The site on this target, a FAS1-like dehydratase domain-containing protein from Actinomycetes, posed a mixed chemical problem. A binder had to satisfy the backbone hydrogen bonds of an exposed strand, cover a hydrophobic patch beside it, and accommodate acidic side chains nearby.

Target sequence: MKTQSEAVEKSYAAARASIGKRHRTLLGTVTEKEFQRFAYAIGDQNDVYLDAEAARAAGHQQTVAPPLFLTSLMTWEPGPPENSLRPDGAGRTELGEVPLEGLRLMGAGQDLEFHADVIDGLEVWMELSVDDVQLKSGPSGSLLLLHLLRRYFDGDERLLVTCRETFIAR

Starting minibinder, 65 residues: MIEVAKLISKFRDAHHELERLKSEGVDDEEILRKPKKLAKKYKELLKEHGADVGDNGSIRIGFFN

Predicted complex (target, then binder):
């Protein structure tokens, strides 16, 4: 029904309307077993993730999650398989309020800030917002440059991690 | 990538130690030497893998870094 350019322009309008709107999602409670499994999966068995005594010797109060643990959580968030995935494999939850029907997504970068240790027992909320969106012309036609902000908080509103993501949608 | 994630982990470890020592008032160059050397090493390796490290320990991963 819609041309690719029309799909891009529809998504652009929706993303423009969403700028500044913030949406929080409960990701769950961090467990030591989970972030240790992640550490093993990435091949980084740093003792501060695995051994409380080693973590304390390094200046932490307890074992801590690897730096990328929270931003990796989208892979375990529940949802219907077809409704949770786009044709390019990106989950719907990652993009929240922006309708991207008929578009393919490609990641174009991340900027990560680390504000506090992520430890066992934290209830984690992820706040998603659209910081900016740009409509661009490329060799293959129109595309969107979508700038997202994710802020991860614990249950006491303490900021843990900030992630600014850039996506190309076309 | 898994390799970038591991390098980030190693950089953050060295950075955390350096920040901790500085927050405790340690300015002894011998004590600071090892975490400084490790932080510099992993910052350079990260750059080789397309990730830039900011002054505050932030990390930018992208197609052009």

The binder began with its first helix lying across the target's Ile42, Asp44 and Pro67, and its second strand paired with the target's Gln110 and Leu112. All structures and outcomes here were computed predictions, with nothing measured in a lab. Each trial was made from, and compared with, the best design so far, called the working design.

## Trial 1: Positions 20 and 61

The first trial changed arginine 20 to glutamine and isoleucine 61 to methionine. Arg20 had grazed the target's Ala58 and Gly59, while Ile61 shared a backbone hydrogen bond with its Gln110. The pair was expected to reduce affinity, and no reliable pose emerged. Methionine may have supported the strand less well than β-branched isoleucine, though neither substitution was tested alone.

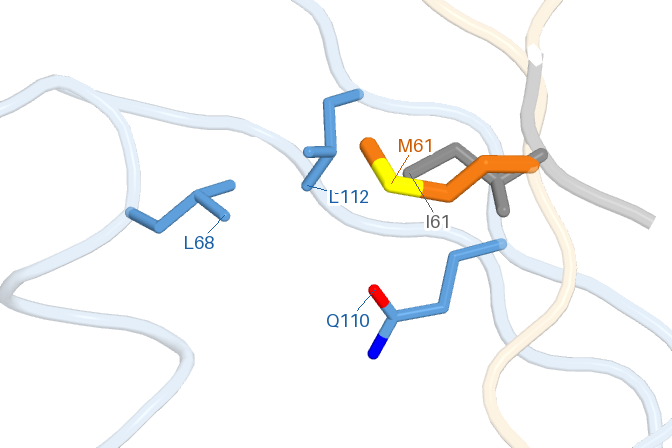
Isoleucine 61 to methionine, with the old side chain gray, the new one orange, and target Leu68, Gln110 and Leu112 blue. Dashes in these pictures mark polar contacts in a single prediction; the discussion ignores those that don't recur across predictions.

## Trial 2: Position 13

Aspartate 13 to valine altered a first-helix residue that only brushed the target's Asn46 and Val48. This was expected to enhance affinity, and it became the working design. Val13 rested against target Asn46, and binder Lys10 gained a salt bridge to target Asp44, although binder Lys6 and Ser9 lost hydrogen bonds. Removing a negative charge near an acidic loop plausibly helped.

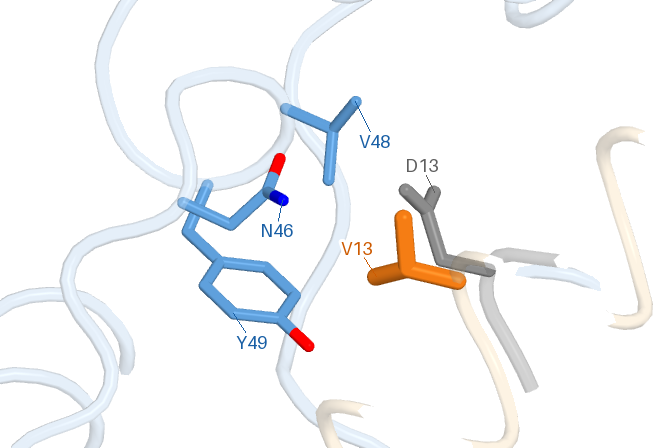
Aspartate 13 to valine beside target Asn46, Val48 and Tyr49.

## Trial 3: Positions 9 and 59

Serine 9 to lysine came with isoleucine 59 to arginine. Ser9 had sat against the target's Asp44 and Pro67, and Ile59 had paired with its Leu112 backbone and touched its Phe114. A large reduction in affinity was expected, with no dependable binding geometry. Long, charged side chains probably fitted poorly at one or both positions.

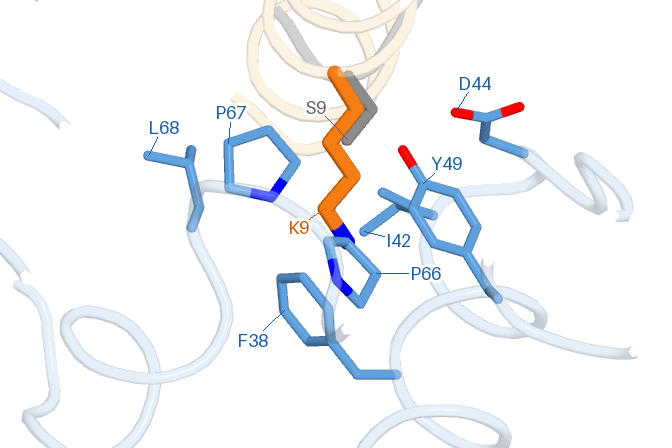
Serine 9 to lysine, overlaid on the earlier pose, near target Asp44, Tyr49 and Pro67.

## Trial 4: Position 60

On the binder's strand, arginine 60 to histidine replaced the salt-bridge partner of target Asp111. The substitution was expected to reduce affinity. His60 hydrogen-bonded to the target's Asp111 and Gln110 backbone, but a mostly neutral ring apparently could not make up for the lost charge pair.

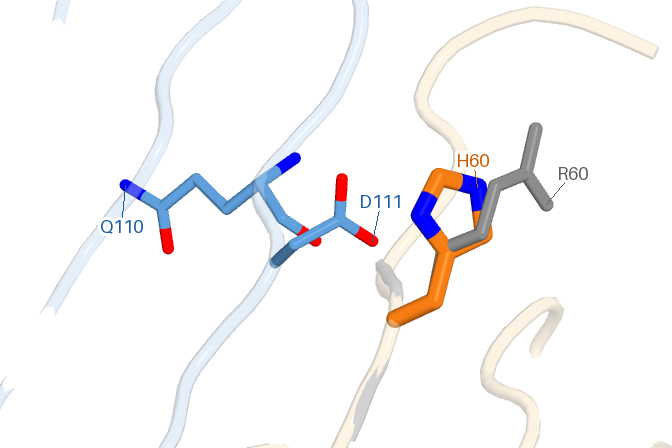
Arginine 60 to histidine opposite target Gln110 and Asp111.

## Trial 5: Position 64

Phenylalanine 64 to methionine changed a loop residue lying on the target's Met106 and Ala108. Expected affinity stayed about level, so Phe64 remained. Met64 touched target Ala108 and Ile168, seemingly trading one hydrophobic contact for a comparable one.

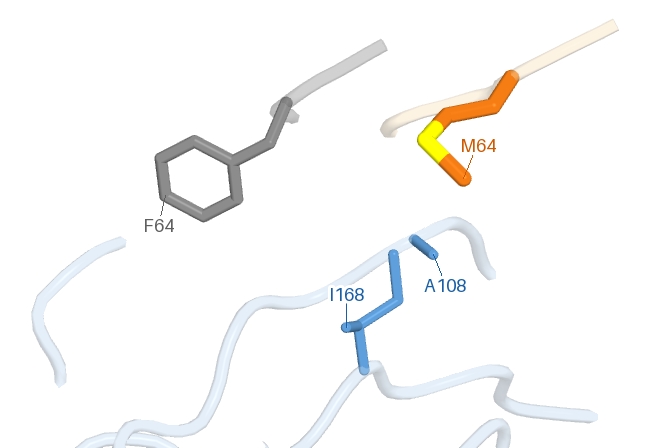
Phenylalanine 64 to methionine near target Ala108 and Ile168, with the old binder overlaid on the new pose.

## Trial 6: Positions 16 and 17

This trial combined histidine 16 to lysine with glutamate 17 to aspartate. His16 had hydrogen-bonded to the target's Ala58 backbone and leaned on its Gly59 and His60, whereas Glu17 scarcely reached Ala58. Together they were expected to reduce affinity sharply, and the binder could not be placed with confidence. Loss of the ring's fit or aspartate's low helix propensity could have been responsible.

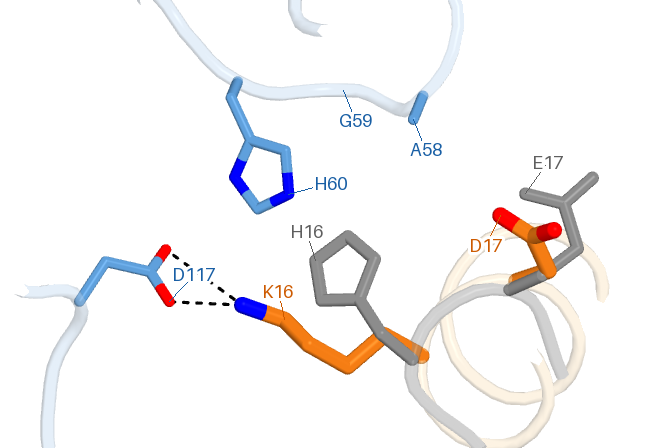
Histidine 16 to lysine and glutamate 17 to aspartate by target Ala58, Gly59 and His60.

## Trial 7: Position 2

Isoleucine 2 to tyrosine enlarged a residue touching target Ile42. Little change in affinity was expected, and Ile2 stayed. Tyr2 met the same partner, suggesting room at the helix tip, although binder Arg60 and Phe64 lost some packing.

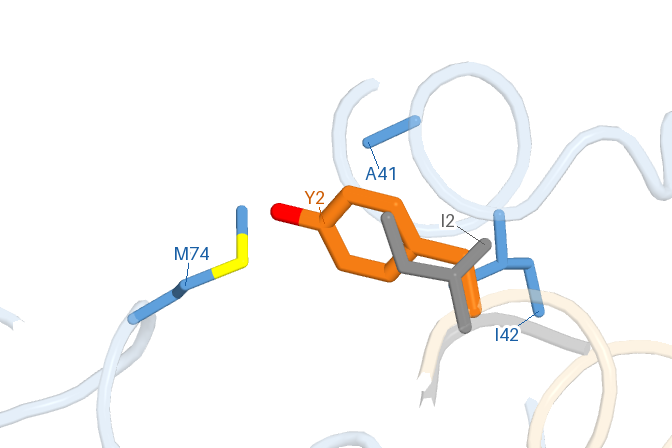
Isoleucine 2 to tyrosine near target Ala41, Ile42 and Met74.

## Trial 8: Positions 9 and 64

Serine 9 to lysine returned, now with phenylalanine 64 to histidine. Ser9 had contacted the target's Asp44 and Pro67, and Phe64 its Met106 and Ala108. Expected affinity fell steeply, and the pose was uncertain. Lys9 was shared with trial 3, which pointed to crowding beneath the helix without proving it.

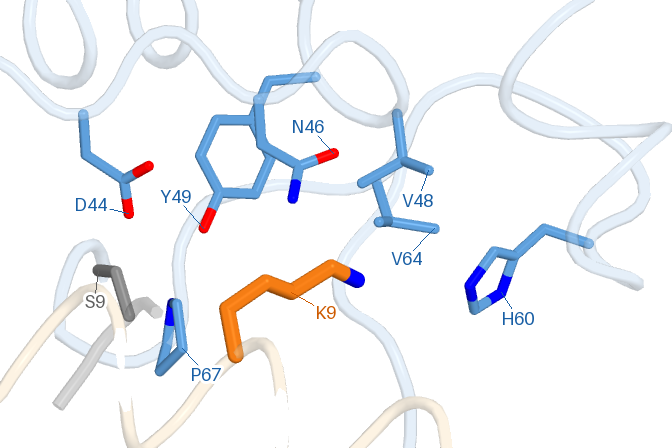
Serine 9 to lysine among target Asp44, Tyr49 and Pro67.

## Trial 9: Positions 17 and 59

Next came glutamate 17 to glutamine and isoleucine 59 to leucine. Glu17 had skimmed target Ala58, while Ile59 engaged target Leu112 and Phe114. The combination was expected to reduce affinity greatly, leaving no trustworthy contacts to inspect. Leucine branches farther from the backbone and may have suited the strand less well, but Gln17 could also have contributed.

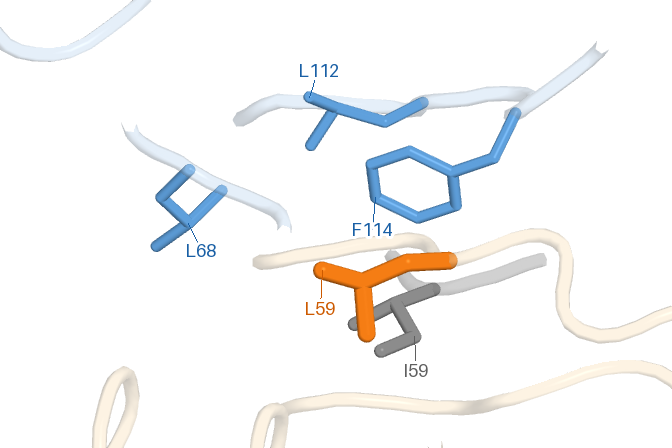
Isoleucine 59 to leucine beside target Leu68, Leu112 and Phe114.

## Trial 10: Position 59

Isoleucine 59 to tryptophan changed only the strand residue facing target Leu112 and Phe114. A severe loss of affinity was expected. No convincing complex was modelled, probably because the indole was too bulky to fit while the backbones stayed paired.

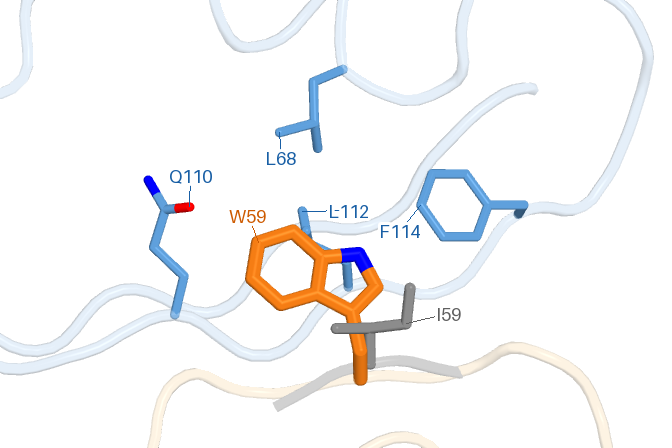
Isoleucine 59 to tryptophan, overlaid on the earlier pose, by target Leu68, Leu112 and Phe114.

## Trial 11: Positions 44 and 59

Glutamate 44 to lysine accompanied isoleucine 59 to valine. Glu44, in the binder's second helix, had no lasting target contact, while Ile59 met target Leu112 and Phe114. Enhanced affinity was expected, and both substitutions were carried forward.

Val59 kept the backbone hydrogen bond and nestled against both target residues, though binder Ser58 and Phe64 lost contacts. A compact, β-branched side chain may have fitted best, but a charge effect from Lys44 could not be excluded.

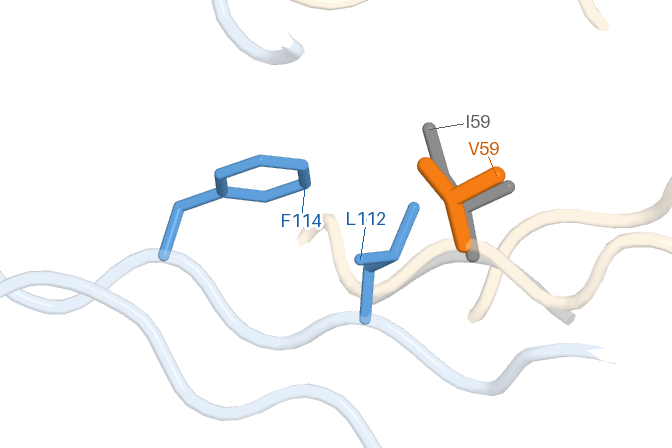
Isoleucine 59 to valine against target Leu112 and Phe114.

## Trial 12: Positions 13 and 60

Valine 13 to threonine was paired with arginine 60 to histidine. Val13 had touched target Asn46, and Arg60 had formed a salt bridge with target Asp111. These substitutions were expected to reduce affinity. Both new residues hydrogen-bonded to those same partners, and binder Ser9 regained its hydrogen bonds, but the salt bridges from Arg60 and Lys10 disappeared. As in trial 4, hydrogen bonds seemed a poor exchange for charge pairing.

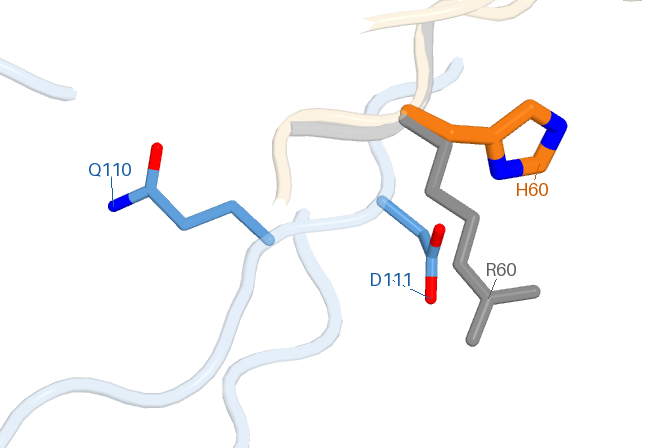
Arginine 60 to histidine next to target Gln110 and Asp111.

## Trial 13: Positions 6 and 62

Here the substitutions were lysine 6 to arginine and glycine 62 to histidine. Lys6 had lain on the target's Gly43 and Asp44, and Gly62 had lightly touched its Ala108 and Gly109. The pair was expected to enhance affinity and joined the working design.

Arg6 covered target Ile42 and Gly43. His62 made little contact, but neighbouring Phe63 gained a backbone hydrogen bond to target Ala108 and packing against Gly107 and Gln110. Replacing flexible glycine may have steadied the strand, although Arg6's share was not isolated.

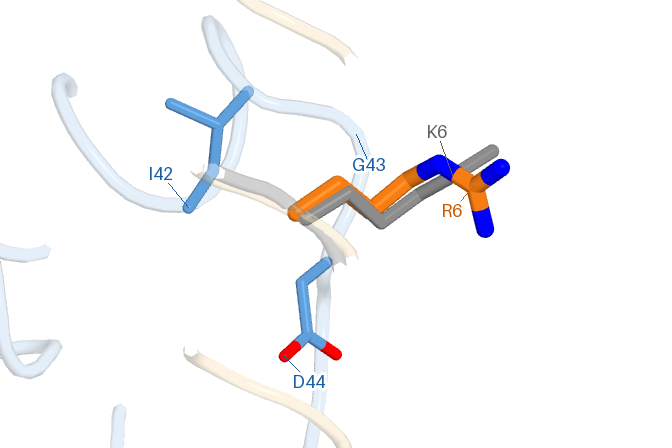
Lysine 6 to arginine over target Ile42, Gly43 and Asp44.

## Trial 14: Positions 10 and 12

Lysine 10 to aspartate and arginine 12 to proline both fell in the first helix. Lys10 had paired with target Asp44, and Arg12 had covered target Pro67 and Phe114. Expected affinity dropped drastically, with no credible pose. Asp10 likely repelled its acidic partner, and proline could have broken the helix.

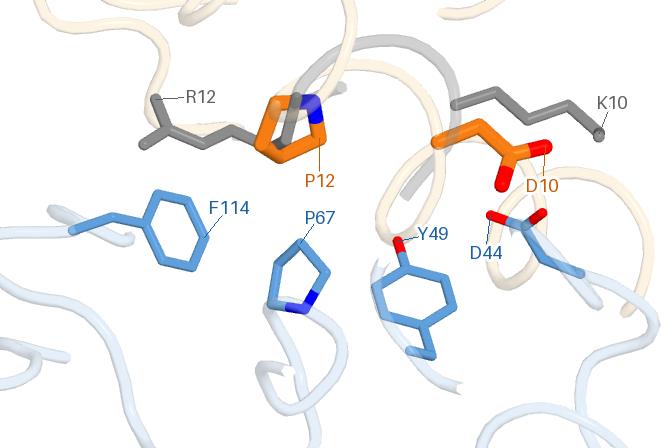
Lysine 10 to aspartate and arginine 12 to proline, overlaid on the earlier pose, near target Asp44, Pro67 and Phe114.

## Trial 15: Position 12

Arginine 12 to tyrosine replaced the side chain spanning target Pro67 and Phe114. A reduction in affinity was expected. Tyr12 touched the same residues, so the contacts did not explain the result.

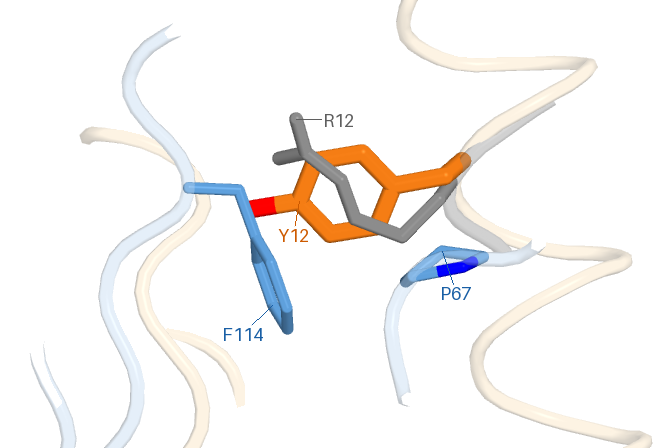
Arginine 12 to tyrosine beside target Pro67 and Phe114.

## Trial 16: Positions 45 and 64

Leucine 45 to lysine came with phenylalanine 64 to leucine. Leu45 had no persistent target partner, and Phe64 now touched target Met106. Affinity was expected to be essentially unchanged, and neither was kept. Lys45 stayed off the interface while Leu64 met target Ala108, again suggesting a tolerant loop position.

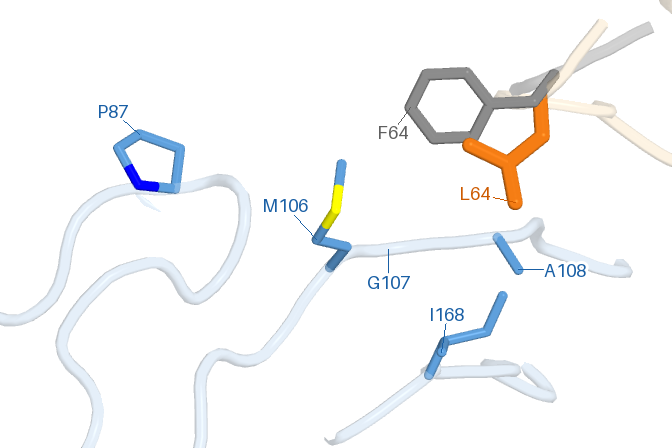
Phenylalanine 64 to leucine near target Met106, Ala108 and Ile168.

## Trial 17: Positions 63 and 64

Phenylalanine 63 to tyrosine was combined with phenylalanine 64 to leucine. Phe63 had stretched along target Gly107 to Gln110, bonding to the Ala108 backbone, and Phe64 had touched target Met106. No appreciable shift in affinity was expected, so the working design stood. Tyr63 preserved the ring's contacts, while Leu64 held none steadily, implying that position 64 contributed little.

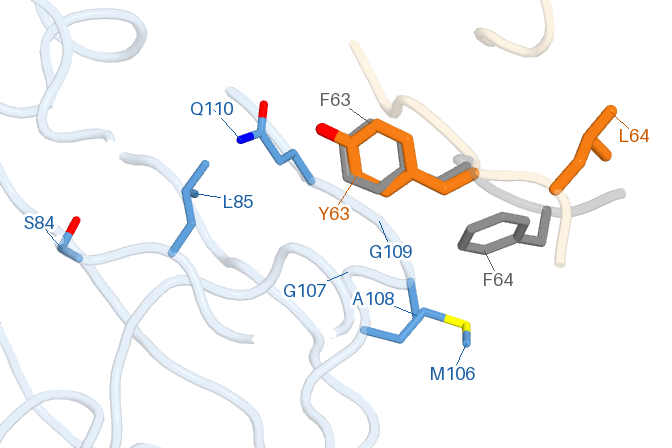
Phenylalanine 63 to tyrosine and phenylalanine 64 to leucine along target Met106 to Gln110.

## The resulting design

The best design came from trial 13 and carried Arg6, Val13, Lys44, Val59 and His62. Its interface was confidently modelled, and its expected affinity was far above that of the start.

Final sequence: MIEVARLISKFRVAHHELERLKSEGVDDEEILRKPKKLAKKYKKLLKEHGADVGDNGSVRIHFFN

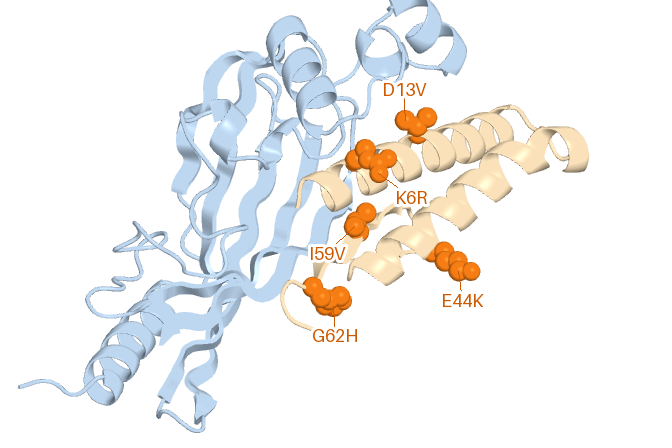
The final complex, with the target pale blue, the binder pale orange, and side chains differing from the start as orange spheres.

The predictions favored a binder whose positions 59, 61 and 63 paired with the target backbone at Leu112, Gln110 and Ala108. The preferred side chains were β-branched and hydrophobic at 59 and 61, with arginine at 60 for target Asp111, and possibly something less flexible than glycine at 62. Either phenylalanine or tyrosine served at 63.

Along the binder's helix, they favored small Ser9, positive Lys10 opposite target Asp44, Arg12 over target Pro67 and Phe114, nonpolar Val13 at target Asn46, and His16 beside target His60. Binder positions 2 and 64 tolerated other largely hydrophobic residues.

Single substitutions argued against tryptophan at 59, histidine at 60, tyrosine at 12 and aspartate at 13. Paired substitutions warned, less conclusively, against lysine at 9 or 16, aspartate at 10, proline within the helix, arginine or leucine at 59, and methionine at 61.